# Fitting a nanobody to the strands and loops of a DUF4911 protein

This nanobody covers a patch of strands and loops on a bacterial DUF4911 domain-containing protein. The patch includes a largely hydrophobic loop, a phenylalanine flanked in sequence by glutamates, and a more polar stretch carrying histidine, serine and arginine.

Target sequence: MTQLLPHIKIETHESGRVFLVIDDYELFDFIDDYLAEKFEIFSESRTSKEREGGEVISLYFPIGVTVEQVSGAISSLSAAEVEEIYRLNNG

Starting nanobody: QLQLVESGGGLVQAGGSLRLSCTASGSVSSMGWFRQGPGKEREFVASINVRYGRTYYVDSVKGRFTISRDNAKNTLYLQMNSLKSEDTAVYYCAAYPSDDEDLEPHWGKGTRVTVSS

Modelled complex:
């Protein structure tokens, strides 16, 4: 599991699909839209689980999408942008 | 249980073409082809996402292979043109079910492609 930005980690699942772990629902929704609109990188499934402080979302991309593509796209965001979205939803 | 039925493999000379087919028995979020050459690990070849119709290819097949899907028949195709000896492999159909709780791919039995020089 590799930290890309605050609240955003990346990993490759055993099945071969790349996924992001995002520990805030509103941040996940922003990231999902951002990747689709700016980079045409589309997720295809997600899972969620409850934890202290809210939901943690695992966002899966189609087989064939690479770690380099996703991490490259995420790197176009700043930590400050991500923290602002997180702070607005978490106080 | 999601089931996958593959066909279309065979022996072909370098420069030739083959078309592989795979029919899925249930709802899928994406489908694709992997291959395993002699003494090698299974590697990704191409895939298609059902919702957006987006296709993905490993660099070594770009421009030569075309993946497509007939939604009405729930059938995946791989058109393989300009075949090379390094394309020799068993080709496996893979599918990721639409159920978010089922994260593992389902695999076909494989179909052998042999490219002779």
């Amino acid at each position: 599991m590799t930290q890309l930005l605050p609240h955003i980690k990346i990993e490759t699942h055993e099945s071969g699909r790349v996924f992001l772990v995002i520990d805030d629902y509103e941040l996940f929704d922003f990231i999902d839209d951002y990747l689709a609109e700016k980079f045409e990188i589309f997720s295809e499934s997600r899972t969620s689980k409850e934890r202290e402080g809210g939901e943690v979302i695992s966002l899966y991309f189609p087989i064939g999408v690479t770690v380099e593509q996703v991490s490259g796209a995420i790197s176009s965001l700043s930590a400050a942008e991500v923290e602002e979205i997180y702070r607005l939803n978490n106080g | 249980q999601l089931q996958l039925v593959e066909s279309g493999g065979g022996l072909v000379q370098a420069g030739g073409s083959l078309r592989l087919s795979c029919t899925a028995s249930g709802s899928v979020s994406s489908m694709g082809w992997f291959r395993q050459g002699p003494g090698k690990e299974r590697e990704f070849v191409a895939s298609i996402n059902v919702r957006y119709g987006r296709t993905y290819y490993v660099d070594s097949v770009k421009g030569r292979f075309t993946i497509s899907r007939d939604n009405a028949k729930n059938t995946l195709y791989l058109q393989m043109n300009s075949l090379k000896s390094e394309d020799t492999a068993v080709y496996y159909c893979a599918a990721y079910p639409s159920d978010d709780e089922d994260l593992e791919p389902h695999w076909g039995k494989g179909t052998r492609v042999t490219v002779s020089s």

All structures and changes in binding here come from computation, and none has been measured. Numbering is sequential along each chain, with no antibody scheme. Target residues are labelled as such, and all others belong to the binder. Each round edits the working design, meaning the best one so far, and is compared with it.

## The hydrophobic loop and its surroundings

Round 1 tries S29D+S47R, and the variant is predicted to bind far worse. S47 normally rests against target I63 and hydrogen-bonds to its backbone, while S29 only grazes target R17 and E44. The variant has no reliable bound arrangement, so its new contacts are unknown. Arginine may be too large for the serine's place, and aspartate may repel target E44.

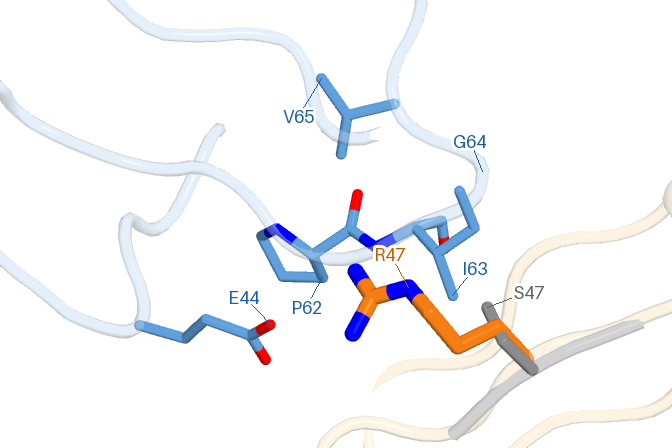
S47R overlaid on the earlier pose near target E44 and P62 to V65, with the old side chain gray, the new one orange and target residues blue. Dashes in these pictures mark polar contacts in a single prediction; only those that persist from model to model count as bonds in the text.

Round 2 is S30F+Y52F+Y56W+Y96V, which, put simply, is expected to make the binder stick far less tightly. The edits remove the groups that hydrogen-bond S30 to target E44 and Y96 to the backbone of target S15. They also alter the rings lying against target F42 (Y52) and target P62, G64 and V65 (Y56). No convincing complex emerges, and the damage can't be assigned to one edit.

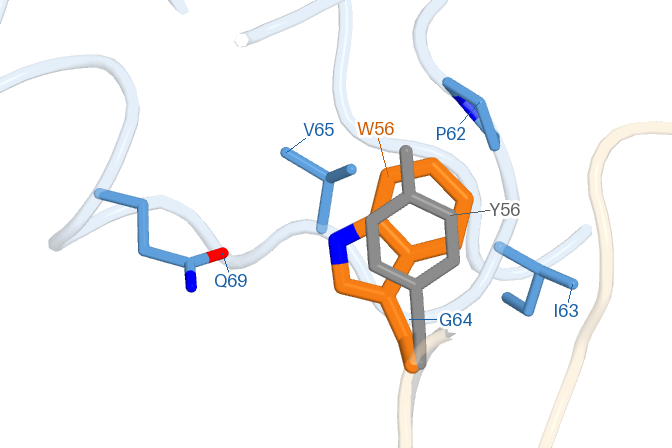
Y56W overlaid on the earlier pose, beside target P62 to V65 and Q69.

For round 3, S30Q+S47Y+Y96W+D100Y, the computed outcome is a large loss. D100 merely brushes target S45 to T47, but the other three residues all make hydrogen bonds, and S47 and Y96 also touch target I63. Every replacement is bigger, so crowding could explain why the variant finds no dependable fit.

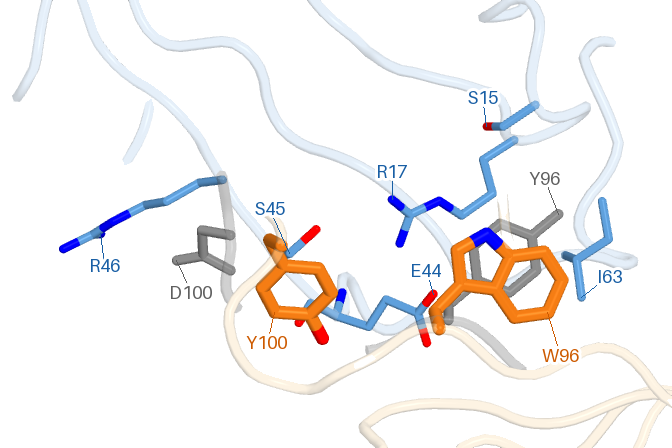
Y96W and D100Y overlaid on the earlier pose, with target S15, R17, E44 to R46 and I63.

In round 4, R54L+D100Q appears to impair modelled binding severely. R54 lies against target F42 and forms a salt bridge with target E40, which leucine cannot do. With the variant's placement uncertain, though, we can't tell whether charge, leucine's shape or the edit at the peripheral D100 matters most.

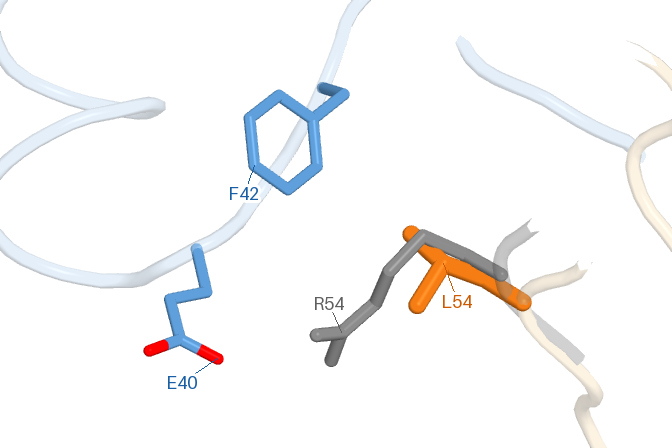
R54L beside target E40 and F42.

Round 5 brings S29Y+Y96F, and predicted binding deteriorates sharply. Phenylalanine keeps the ring that Y96 lays against target R17 and I63, but lacks the hydroxyl for bonding to the backbone of target S15. Tyrosine also adds considerable bulk at position 29. Either could account for the lack of a settled complex, and the starting sequence remains the working design.

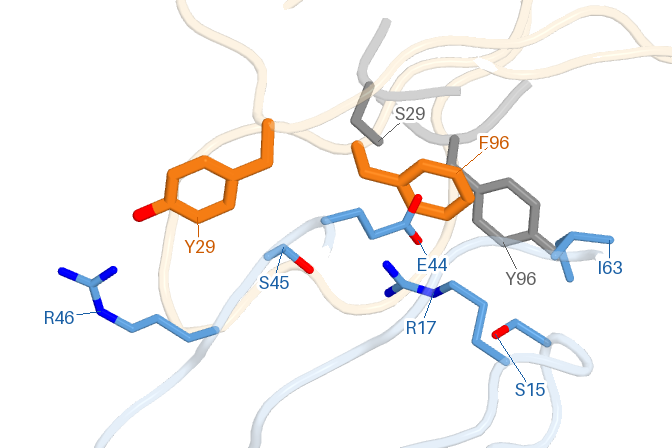
Y96F and S29Y among target S15, R17, E44 to R46 and I63.

## Around target F42 and E44

With N49M in place in round 6, predicted binding is stronger than for the working design. N49 hydrogen-bonds to target E44 and touches target P62. Methionine gives up that bond, keeps the proline contact and reaches target F42, while S29 picks up a hydrogen bond to target E44. A flexible nonpolar chain probably suits the space between those two rings better than an amide does. N49M is carried forward.

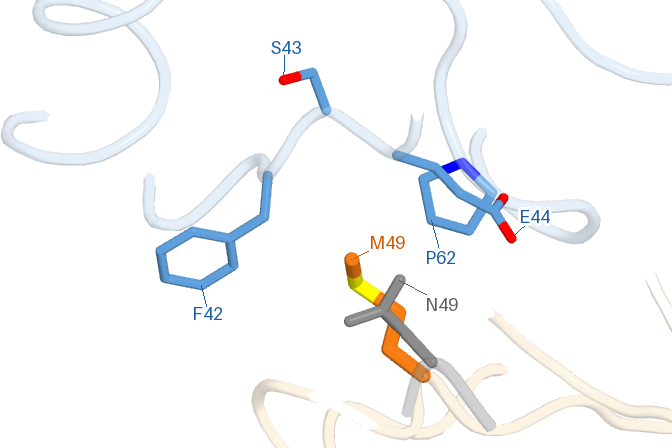
N49M with target F42, S43, E44 and P62.

The round 7 variant, S47L+R54I, is predicted to bind far worse. The new side chains can make neither the hydrogen bond from S47 to the backbone of target I63 nor the salt bridge from R54 to target E40, and no trustworthy pose results. A third larger residue at position 47 faring badly suggests limited room, although each comes with other edits.

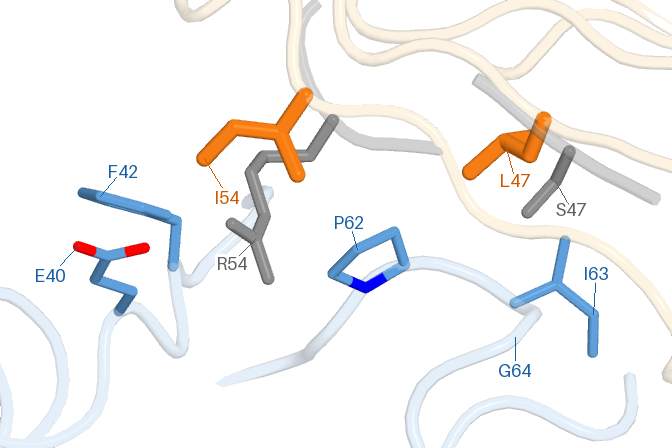
S47L and R54I with target E40, F42 and P62 to G64.

Round 8 tests S29L+P105L, which is expected to make the binder stick more tightly. L29 stays against target E44 without the serine's hydrogen bond, and position 105 trades contact with target S15 for target I63. S30 now touches target P62 and I63 and bonds to the latter's backbone. Meanwhile Y96 loses its bond to target S15, and D100 its contact with target S45. Better burial of the hydrophobic loop plausibly outweighs those losses, though neither leucine is tested alone. Both join the working design.

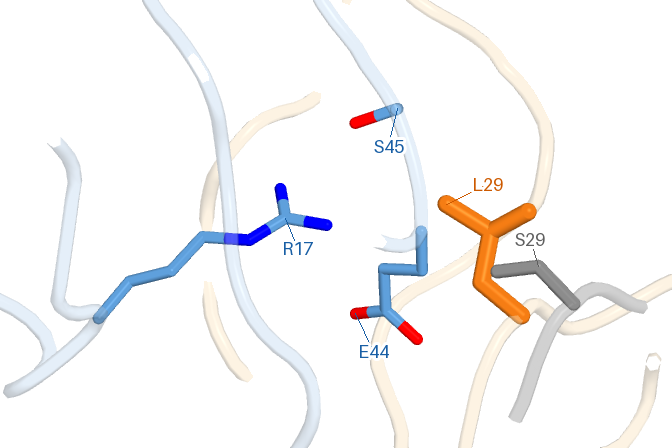
S29L near target R17, E44 and S45.

## The edges of the interface

For round 9, E101D, the predicted result is a wash. Neither side chain makes lasting contact with the target, so shortening it while keeping the charge presumably changes little. The working design keeps E101.

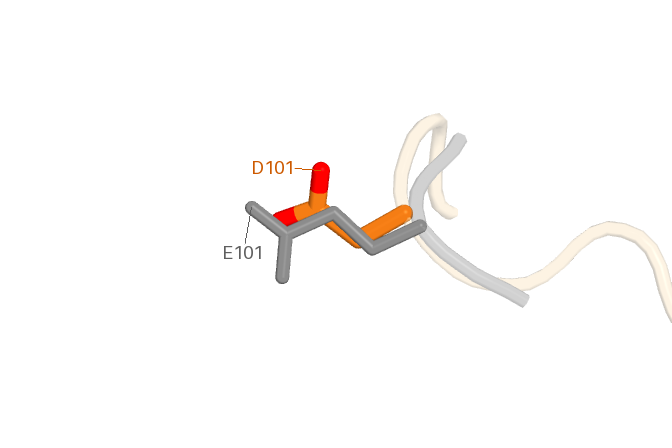
E101D, with no target residue close enough to draw.

In round 10, R54V+P97A+D100P+E104N appears to improve modelled binding. V54 keeps contact with target F42 but gives up the salt bridge to target E40, so that bridge is dispensable in this setting. N104 only skims target H13 and S15, whereas E104 rests on that histidine. Positions 97 and 100 have no stable contact before or after.

Elsewhere, S30 gains a backbone hydrogen bond to target E44 but stops packing against target I63, Y96 reaches target P62, and the backbone of L103 bonds to target S15 in place of target R17. Moving a proline may reshape the binder's long loop, and shedding two acidic residues may suit an acidic target, but no edit is isolated. All four are carried forward.

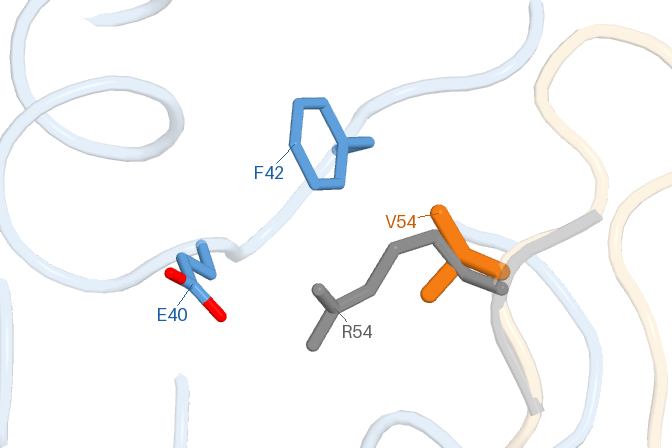
R54V beside target E40 and F42.

Round 11 introduces Y56R+L103N, and computed binding deteriorates. R56 still touches target G64 and V65. N103 keeps the contact with target H13 and the backbone bond to target S15, and adds a hydrogen bond to target R17. However, it loses target Y60, and M49 comes away from target P62. The extra polar bond seems not to repay the lost nonpolar contact, and both edits are dropped.

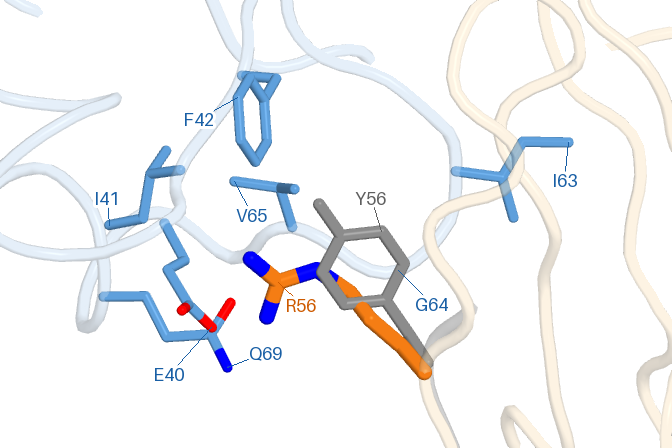
Y56R with target E40 to F42, I63 to V65 and Q69.

With L29Y+M49E+V54K+A97P in round 12, predicted binding is far weaker than for the working design. Some contacts look attractive: K54 restores the salt bridge to target E40, Y29 reaches target S45 as well as E44, and S30 regains packing against target I63. P97 has no steady contact. But E49 retains only target P62, losing methionine's contacts with target F42 and E44. A carboxylate in that partly nonpolar spot, near another acid, is a likely liability, although the other edits may contribute.

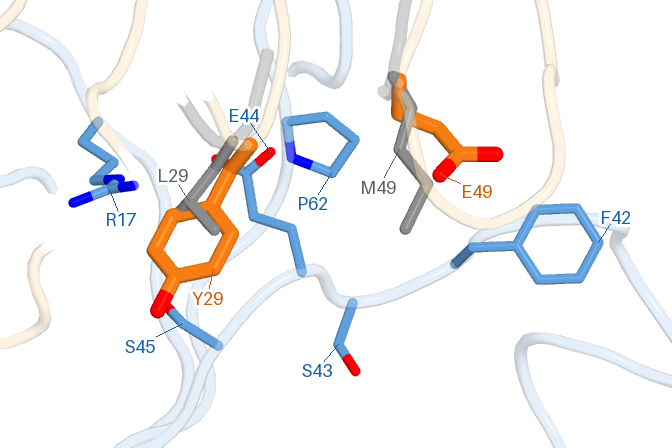
M49E and L29Y with target R17, F42 to S45 and P62.

## The contacts around target I63 and E44

The round 13 variant, L29D+S47N+Y56M+L103V, is predicted to bind far worse. It puts an acid where L29 meets target E44 and enlarges the serine beside target I63. It also removes the ring covering target G64 and V65 and shortens the side chain reaching target H13 and Y60. Any of these could hurt, and the complex is too uncertain to separate them.

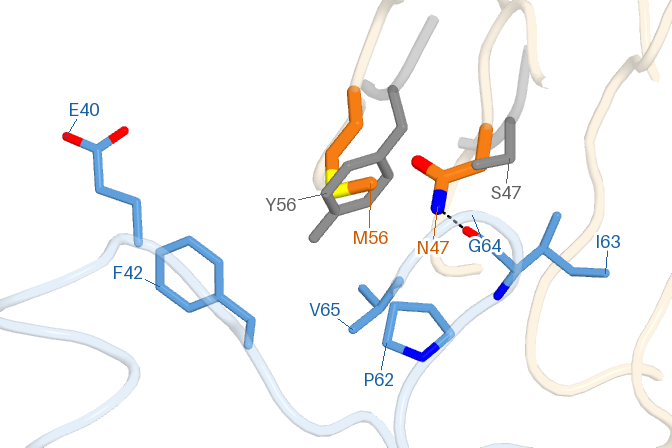
Y56M and S47N with target E40, F42 and P62 to V65.

Round 14 is Y56S+A94R+A95L+Y96R, which is expected to loosen the binder's hold greatly. Two tyrosines go: Y56 from target G64 and V65, and Y96 from target R17, P62 and I63, along with its hydrogen bond, now to the backbone of target R17. The alanines hardly reach target I63, but that need not mean there is room for long side chains. No credible pose is found, perhaps through both lost packing and crowding.

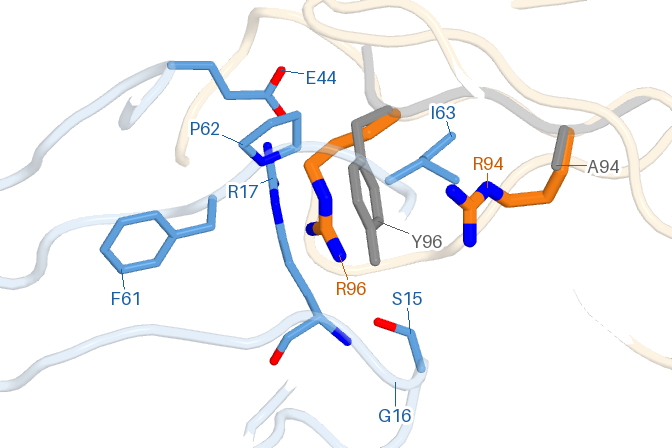
Y96R and A94R overlaid on the earlier pose, with target S15 to R17, E44 and F61 to I63.

For round 15, S30H+M49V+V54L+Y96E, the computed outcome is a heavy loss. In the working design, S30 hydrogen-bonds to both target E44 and the backbone of target I63, M49 and V54 share target F42, and Y96 covers target P62 and I63. The variant can't be placed with confidence. A bulky ring at 30 and a charge at 96 are reasonable suspects, as is the shorter reach at 49.

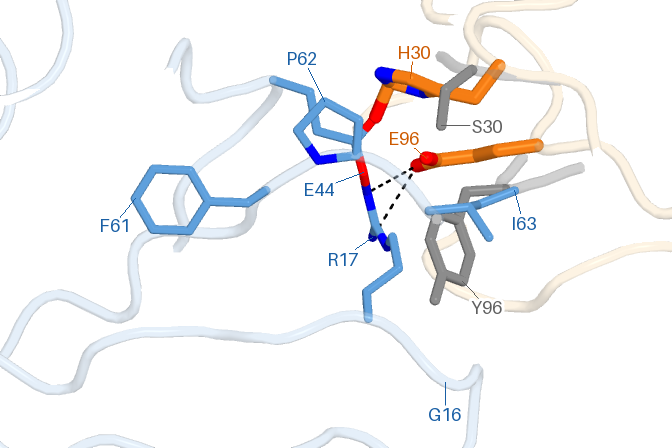
Y96E and S30H with target G16, R17, E44 and F61 to I63.

In round 16, L29D+V54I appears to weaken modelled binding drastically. D29 still touches target E44, placing two negative charges close together. I54 keeps contact with target F42, but Y52 loses it, and Y56 loses target G64. Repulsion fits all three rounds containing D29, although isoleucine's extra carbon may also displace the nearby tyrosines. Neither edit is kept.

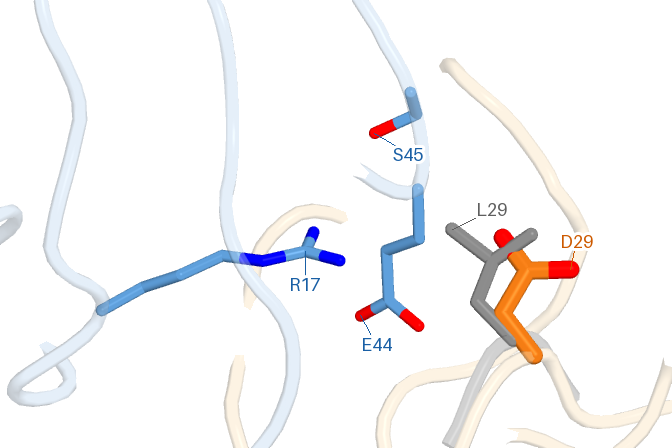
L29D near target R17, E44 and S45.

## What this surface wants

The best design overall comes from round 10 and carries S29L+N49M+R54V+P97A+D100P+E104N+P105L. It is predicted to bind far better than the start, with a confidently modelled interface.

Final sequence: QLQLVESGGGLVQAGGSLRLSCTASGSVLSMGWFRQGPGKEREFVASIMVRYGVTYYVDSVKGRFTISRDNAKNTLYLQMNSLKSEDTAVYYCAAYASDPEDLNLHWGKGTRVTVSS

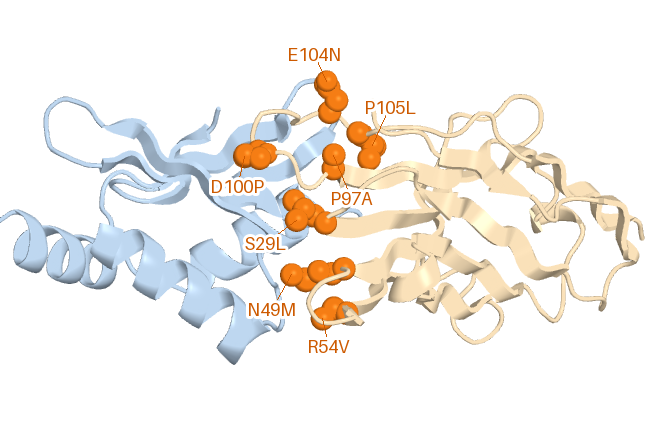
The whole final complex, with the target pale blue, the binder pale orange and side chains that differ from the start as orange spheres.

The predictions favor surrounding the target's P62 to V65 loop with aromatic and aliphatic side chains. F34, F44, Y96 and L105 gather around target I63, while Y56 covers target G64 and V65. Among them, small serines at 30 and 47 hydrogen-bond to the loop's backbone, and S30 also bonds to target E44.

Beside target F42, they favor methionine at 49, the only gain traced to a single edit, accompanied by Y52 and a compact valine at 54. Leucine appears to suit position 29, against target E44, and position 103, against target H13 and Y60.

They disfavor acids at 29 or 49, larger residues at 30 or 47, and replacing Y56, Y96 or L103, though all of these warnings come from combined edits. An added salt bridge or hydrogen bond does not rescue predicted binding in the variants that also give up nonpolar contacts at 49 or 103.